User: The target is a bacterial protein of the DUF4249 family, or possibly one domain of it.

Its sequence: MKYLVQLSIVMMFLIHGCVKPPEYSDGLLENIPAVINESDYFSLSILGDNYTDNKEWGLLFSTNPANLLLTTVIVKDVNIAASDSNFLYLINDLGDTVFNAIILNDFIFTSLDSLNVIGNPKKVIFDGKKFTGRLEYQMIINN

The starting nanobody: EVQLVESGGGVVQPGGSLRLSCVASRIISDINIIAWYRQTPGNQRDWLATIFGRGITDYADSVKGRFTVSRDNAKNTVYLQMNSLRPEDTALYYCRDNGNNYWGQGTLVTVSS

Structure prediction before any mutation:
């Protein structure tokens, strides 16, 4: 009886003290990057609400110099202070930063790049400071 | 376009330390991405370290833990602190602004007893 009451109180406290799950939209959880990382495809999706973090992802692309990289970046619903810069970087296997974006407001960017020009994509970095908005970053390896 | 000039190279014994400087031609800010490279004769330039706008850093595995990149925006300068130097660190060292095809003369570091 005494232990059942103590257990019930702990269980009620755990239930009452459960953290509010992160809010989400369109299958995304707030401030939890969603990543697909494959041999020919990379996708990063962020639904941010005052999101401050720096994250990096090693890319798993299977490449040769004849390949093309199709890049799409979509940034929507941005609400950030002018002093709170947010950055997205693509690093190649030679250490060069071959794409960078400063997120200040909404934009759409698309490019097609030859790997013999930009080198092999190796790493993506997101450096966020109070990011509020939606970021979609996709890369596809094509012939 | 930011032009960068390297300095601080010299001769040092194995296990020693050296700090390289990379002085910019104009004010550097959160937009500028500055990287250090080194080159030995007959080889391609090897990337060592990058400092990104807000001061996030990235290092090649070969120097991680021994080299530290930092910046002082008030002095328009990026530093490379090199500790626990080894003979294989002997090279010509360059700094570079991202996307810039300009390579300066570099600064020579020699690690020998």
């Amino acid at each position: 009886m005494k232990y059942l009451v103590q257990l019930s109180i702990v269980m009620m406290f755990l239930i009452h003290g459960c953290v509010k799950p992160p809010e989400y939209s369109d299958g995304l959880l707030e401030n939890i990057p969603a990543v697909i990382n494959e041999s020919d495809y990379f996708s990063l999706s962020i639904l941010g609400d005052n999101y401050t973090d720096n994250k990096e992802w090693g890319l798993l692309f299977s490449t040769n110099p004849a390949n093309l990289l199709l890049t799409t970046v979509i940034v929507k619903d941005v609400n950030i202070a002018a002093s709170d810069s947010n950055f997205l970087y693509l690093i190649n296997d030679l250490g060069d930063t071959v794409f960078n974006a400063i997120i200040l407001n909404d934009f759409i960017f698309t490019s097609l790049d030859s790997l013999n020009v930009i080198g092999n994509p190796k790493k993506v970095i997101f450096d966020g400071k109070k990011f509020t908005g939606r970021l979609e970053y996709q890369m596809i390896i094509n012939n | 376009e930011v032009q960068l000039v390297e300095s601080g190279g010299g001769v040092v014994q194995p296990g020693g330390s050296l700090r390289l400087s990379c002085v910019a031609s104009r004010i550097i800010s959160d937009i500028n991405i500055i990287a250090w490279y080194r080159q030995t004769p007959g080889n391609q330039r090897d990337w060592l370290a990058t400092i990104f706008g807000r001061g996030i850093t990235d290092y090649a595995d070969s120097v991680k833990g021994r080299f530290t990149v930092s910046r002082d925006n008030a002095k328009n300068t990026v530093y490379l602190q090199m500790n626990s130097l080894r003979p294989e660190d002997t090279a010509l060292y360059y700094c570079r602004d991202n996307g810039n095809n300009y390579w300066g003369q570099g600064t020579l570091v020699t690690v020998s007893s």

Where is the site?

Model: On a face of target strands bearing Phe87, Tyr89, Ile91, Ile125 and Asp127, plus nearby loops, one carrying Gly95, Asp96 and Thr97. Nothing here is measured; all structures and effects on binding are computed. Numbering is sequential along each chain, with no antibody scheme, and each variant is compared with the template, the best design so far.

User: Binder Asp58, in CDR2, forms a salt bridge with target Lys123 but lies near the like-charged Glu56. Rate Asp58Ile as an edit.

Model: Very harmful, the predictions say. No reliable pose emerges, perhaps because this starting interface cannot spare the salt bridge.

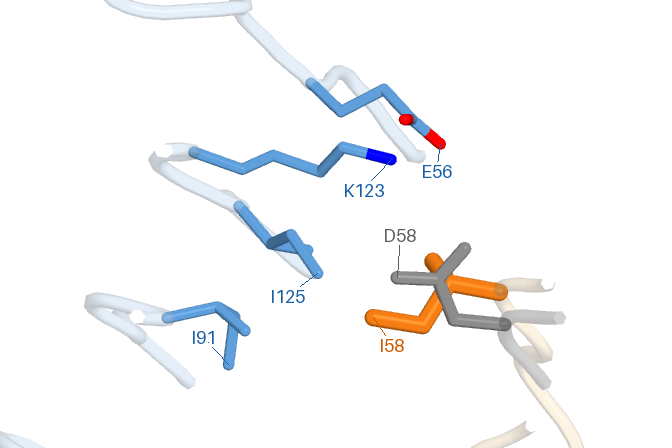
Asp58Ile, with the old side chain gray, the new one orange, and target Glu56, Ile91, Lys123 and Ile125 blue. Each close-up shows one of several predicted models, with close polar atoms joined by dashes; the discussion ignores those that don't recur across predictions.

User: Binder Arg54, also in CDR2, pairs with target Asp127, hydrogen-bonds to the backbones of Ser85 and Asp127, and rests against Phe87 and Lys129. Is Arg54Ser bad news?

Model: Yes, predicted binding is far worse. The complex is left uncertain; serine is presumably too short to replace that network.

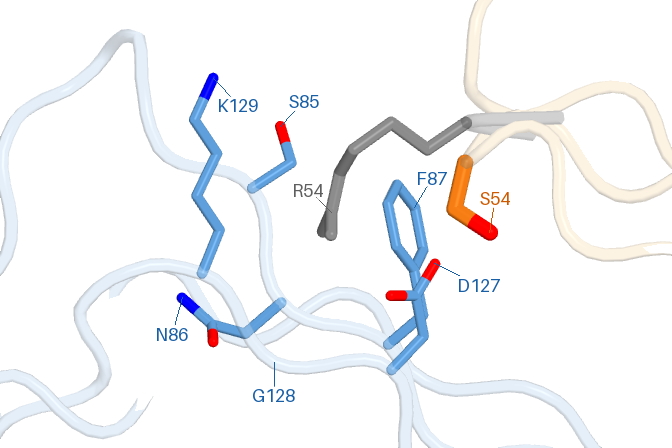
Arg54Ser overlaid on the template's pose, with target Ser85, Phe87, Asp127 and Lys129.

User: Binder Gly53 grazes target Tyr89. Does Gly53Trp+Arg54His+Asp58Tyr undermine what the template does well?

Model: Yes, severely, with no convincing pose predicted. Both CDR2 salt bridges lose their binder partners, though no single edit can be blamed.

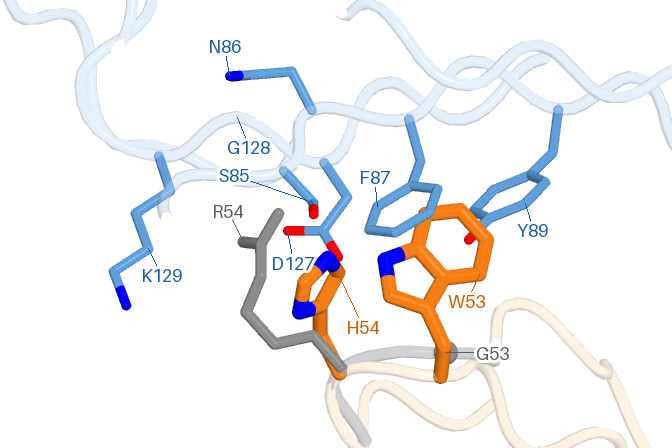
Arg54His and Gly53Trp overlaid on the template's pose, with target Phe87, Tyr89 and Asp127.

User: Binder Asn98, in CDR3, touches target Thr97 and hydrogen-bonds to its backbone. What consequence does Asn98Gln have?

Model: Predicted binding becomes stronger, and this variant becomes the template. Glutamine keeps that bond, adds others to the target's Gly95 backbone and Thr97 side chain, and touches Asp96. Its extra methylene probably lets the amide reach further along the loop.

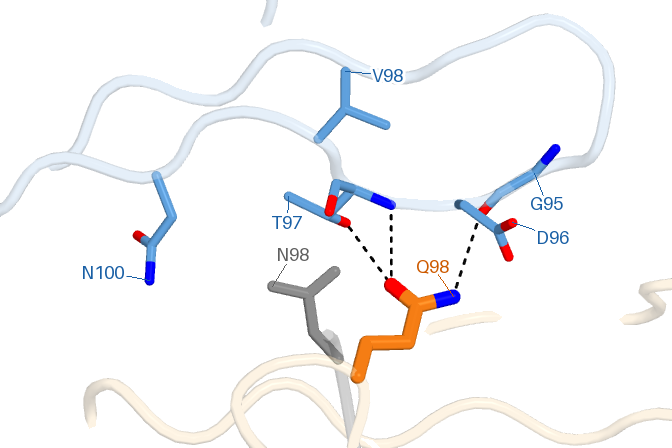
Asn98Gln with target Gly95, Asp96 and Thr97.

User: Binder Phe52 lies against target Tyr89, Ile91 and Ile125, with binder Gly53 and Asp58 placed as before. How does Phe52Pro+Gly53Glu+Asp58Glu rate?

Model: Very harmful, by prediction, and no dependable pose is found. Losing the aromatic ring or straining the CDR2 backbone could each contribute.

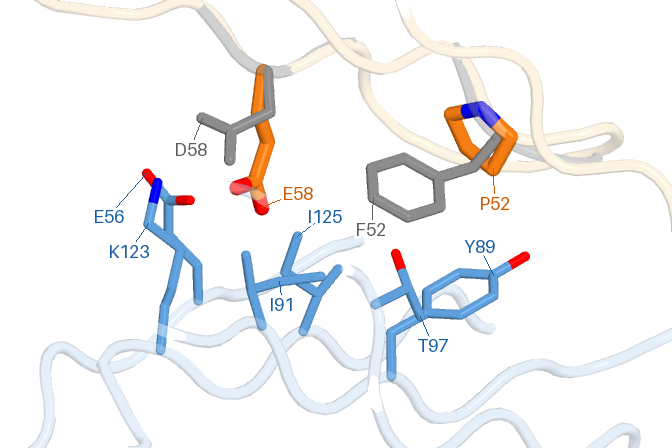
Phe52Pro and Asp58Glu overlaid on the template's pose, with target Tyr89, Ile91, Lys123 and Ile125.

User: Binder Asp58 still sits by target Lys123 and Glu56. Is Asp58Val bad news?

Model: Yes, modelled binding is weaker. Valine touches target Ile91, Lys123 and Ile125, but apparently this does not repay the lost salt bridge.

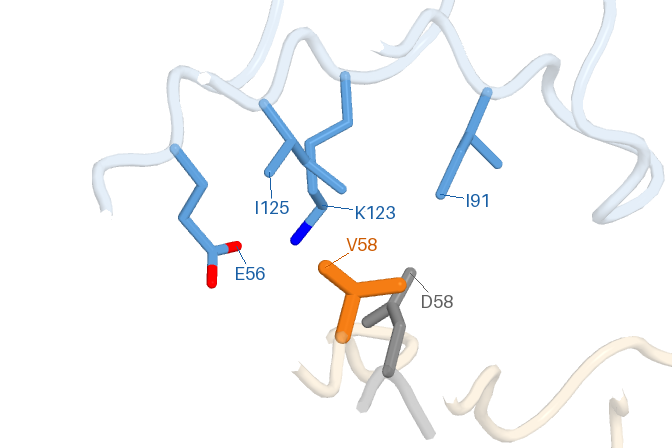
Asp58Val with target Glu56, Ile91, Lys123 and Ile125.

User: Binder Ile31, in CDR1, contacts target Phe87 and Ile102, binder Phe52 covers its hydrophobic patch, and binder Arg96, in CDR3, pairs with target Asp96. Does Ile31Leu+Phe52Leu+Arg96His undermine the template?

Model: Yes, it is predicted to do far worse, without a credible pose. A ring and a salt bridge are put at risk together, so their effects cannot be separated.

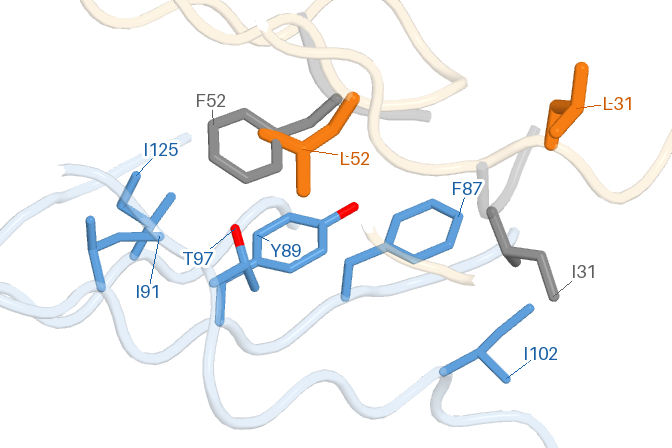
Phe52Leu and Ile31Leu overlaid on the template's pose, with target Phe87, Tyr89, Ile91 and Ile102.

User: With Gln98 in the template, binder Asp58 still pairs with target Lys123 near Glu56. What does Asp58Ile do now?

Model: Predicted binding strengthens, and the edit is carried forward. Isoleucine rests on target Ile91 and presumably relieves repulsion with Glu56. Only binder Gln98 distinguishes this from the earlier Asp58Ile variant, so its extra anchoring may make the salt bridge dispensable. The contacts do not explain why valine fares worse.

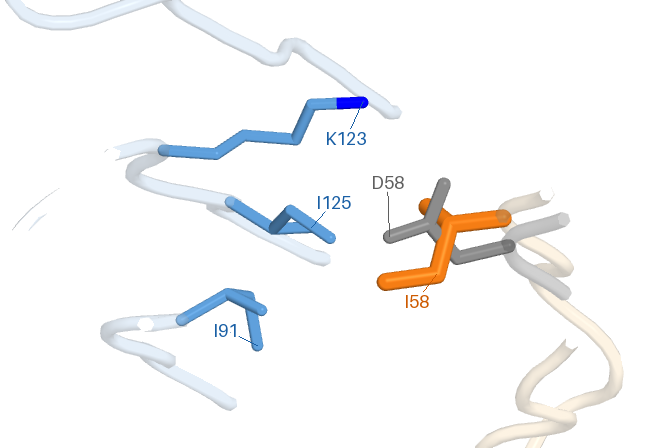
Asp58Ile with target Ile91, Lys123 and Ile125.

User: Binder Ile31 now only brushes target Ile102, binder Gly53 grazes target Tyr89, and binder Gly99, in CDR3, has no lasting contact. Rate Ile31Leu+Gly53Pro+Gly99Asn.

Model: Beneficial, according to the predictions, and all three join the template. Leu31 meets target Phe87 and Ile102, Pro53 also leans on Phe87, and Asn99 just reaches target Asn100. Better burial of Phe87 and a stiffer CDR2 are plausible reasons, but the credit belongs to the set.

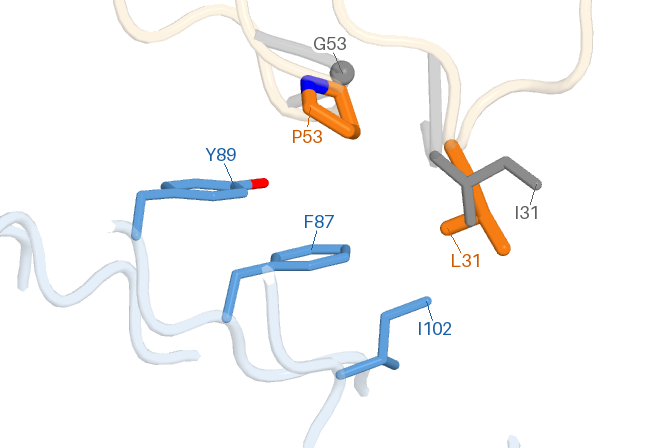
Ile31Leu and Gly53Pro with target Phe87, Tyr89 and Ile102.

User: Binder Arg54 still engages target Ser85, Phe87, Asp127 and Lys129. Is Arg54Lys bad news?

Model: Yes, binding is expected to weaken. Lysine keeps the salt bridge and the bond to target Ser85, but loses the Asp127 backbone bond and the Lys129 contact. Charge alone seems insufficient: arginine's forked tip can serve more partners at once.

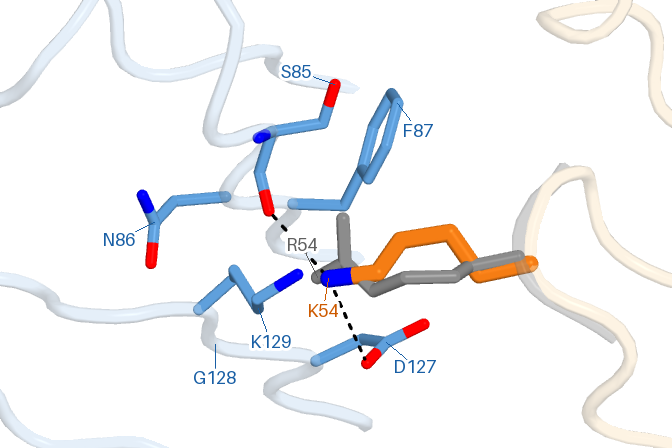
Arg54Lys with target Ser85, Phe87, Asp127 and Lys129.

User: Binder Leu31, Pro53 and Arg54 all touch target Phe87. Does Leu31Tyr+Pro53Glu+Arg54Lys undermine that arrangement?

Model: Yes, the predicted loss is large, and no pose is trustworthy. Lysine is already unfavorable alone; a bulky tyrosine or a charged glutamate beside Phe87 may add to the cost.

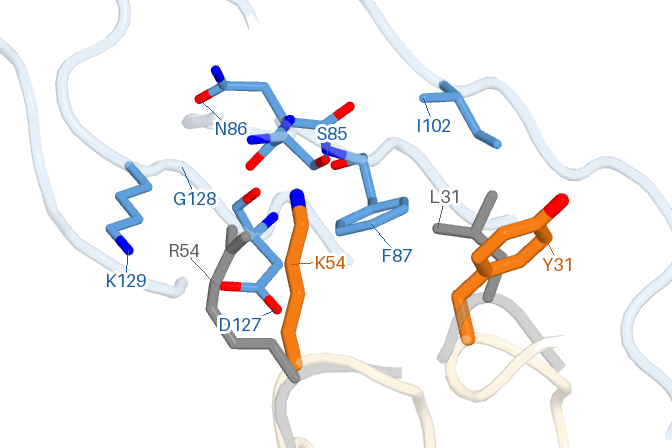
Arg54Lys and Leu31Tyr overlaid on the template's pose, with target Phe87, Ile102 and Asp127.

User: Binder Ile56, in CDR2, lies against target Asn54 and Asp127, binder Phe52 covers its patch, and binder Asn99 skims target Asn100. What follows from Phe52Val+Ile56Tyr+Asn99Tyr?

Model: Computed binding becomes much weaker, with no settled placement. Shrinking Phe52 could uncover the patch, though either tyrosine might also interfere.

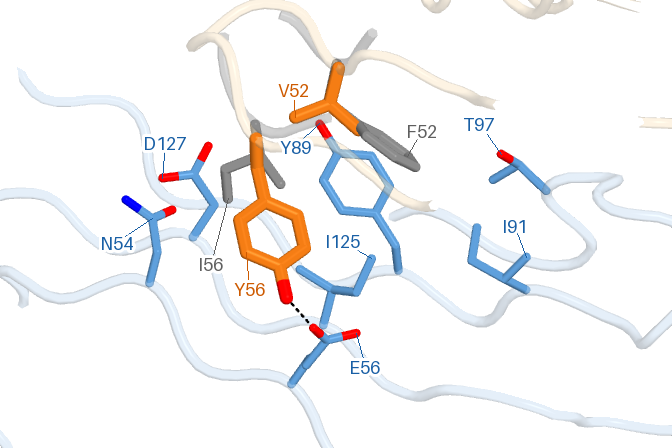
Ile56Tyr and Phe52Val with target Asn54, Tyr89, Ile91, Ile125 and Asp127.

User: Binder Ile58 touches target Ile91. Rate Ile58Leu.

Model: Most likely neutral, by prediction, so the template keeps isoleucine. Leucine reaches target Ile125 as well as Ile91, suggesting that either shape suits this greasy surface.

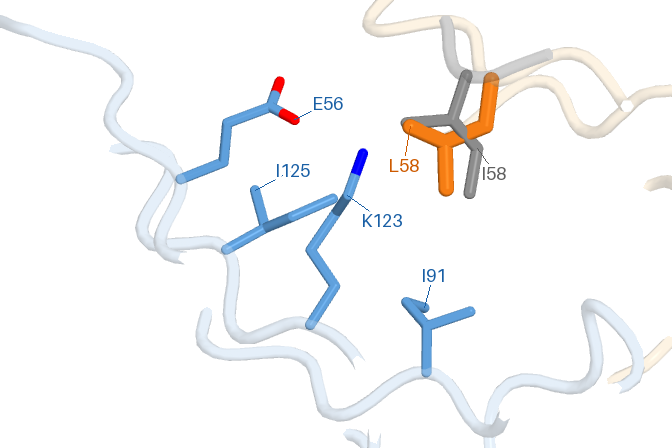
Ile58Leu with target Glu56, Ile91, Lys123 and Ile125.

User: Binder Gln98 hydrogen-bonds to the backbones of target Gly95 and Thr97, and to the Thr97 side chain. Is Gln98Glu bad news?

Model: Yes, predicted binding is far weaker. The binder adopts a different pose, where glutamate has none of those bonds and only brushes target Thr110. A carboxylate cannot donate hydrogen bonds as the amide does, and target Asp96 may repel its charge.

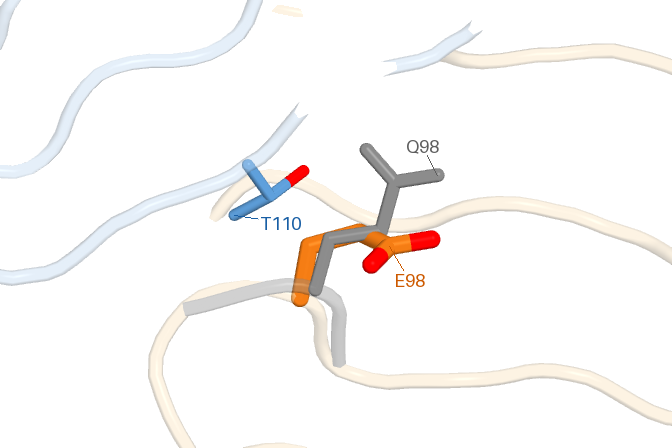
Gln98Glu, with the template overlaid on the new pose beside target Thr110.

User: Binder Ile56 contacts target Asn54 and Asp127. Does Ile56Val undermine the template?

Model: No, it keeps pace in the predictions, and Ile56 stays. Valine retains both contacts, so the extra carbon appears to add little.

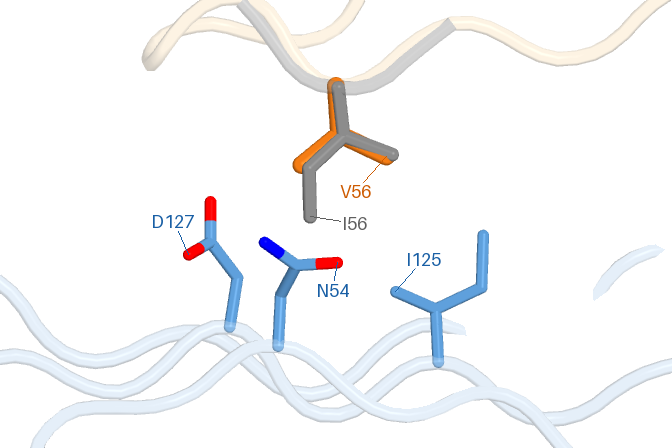
Ile56Val with target Asn54, Ile125 and Asp127.

User: Binder Phe52 still spans target Tyr89, Ile91 and Ile125. What consequence does Phe52Leu have on its own?

Model: Modelled binding becomes much weaker. Leucine reaches only target Tyr89. Binder Pro53 gains a contact with that tyrosine, but binder Leu31, Ile33 and Arg54 stop nestling against target Ile102, Asn100 and Asp127, respectively. The broad ring probably both covers the patch and seats its neighbors.

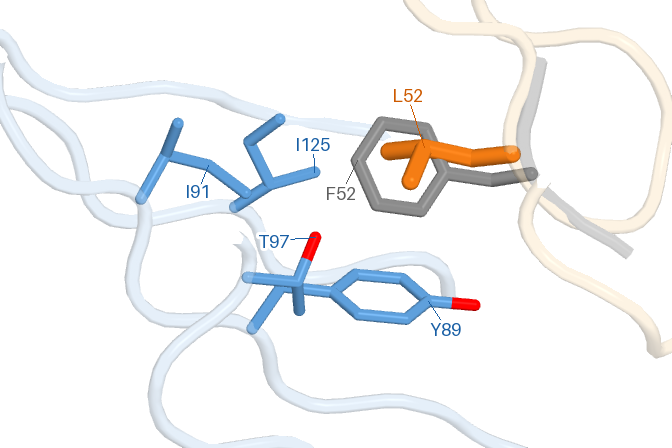
Phe52Leu with target Tyr89, Ile91, Thr97 and Ile125.

User: Binder Gly55, in CDR2, makes no consistent contact with the target. Rate Gly55Asp.

Model: Roughly neutral, as computed, so glycine stays. Aspartate finds no partner either. Binder Leu31 and Arg54 lose their packing against target Ile102 and Asp127, respectively, at no evident cost.

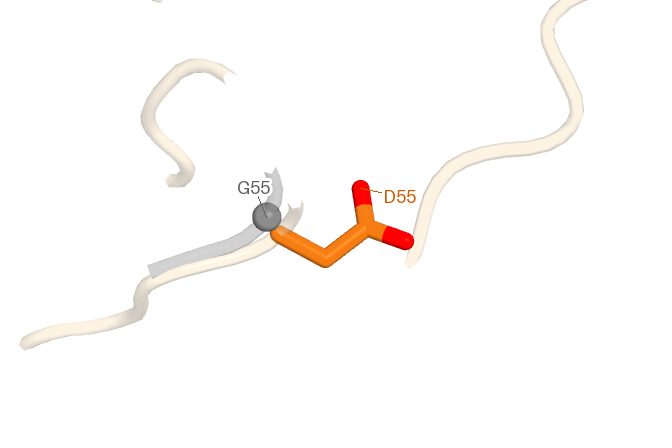
Gly55Asp, with no target residue near enough to draw.

User: Which design comes out best overall?

Model: The one carrying Ile31Leu+Gly53Pro+Asp58Ile+Asn98Gln+Gly99Asn. It is predicted to bind far better than the start, with a confidently modelled interface.

Its sequence: EVQLVESGGGVVQPGGSLRLSCVASRIISDLNIIAWYRQTPGNQRDWLATIFPRGITIYADSVKGRFTVSRDNAKNTVYLQMNSLRPEDTALYYCRDQNNNYWGQGTLVTVSS

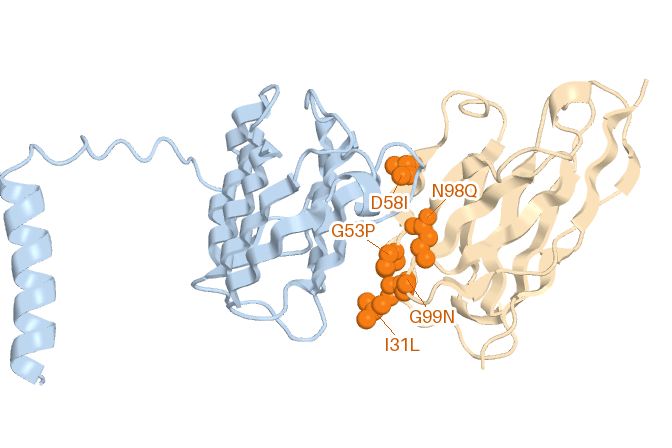
The final complex, with the target pale blue, the binder pale orange, and side chains that differ from the start as orange spheres.

User: What does this target want from a binder?

Model: The predictions favor three binder anchors: the ring of Phe52 across target Tyr89, Ile91 and Ile125; the charge and hydrogen bonds of Arg54 at target Asp127 and Ser85; and the long, neutral amide of Gln98 along target Gly95 to Thr97. With Gln98 present, binder position 58 suits isoleucine or leucine, while 56 accepts isoleucine or valine. Binder Leu31 and Pro53 cover target Phe87, though they are favored only as a set with Asn99.

Binder Ile33 and Trp47 add packing, and binder Tyr37 and Arg96 hold target Asp96, but no variant isolates their worth. The predictions argue against shrinking binder Phe52, replacing Arg54 even with lysine, putting valine at 58, or placing a negative charge at 98.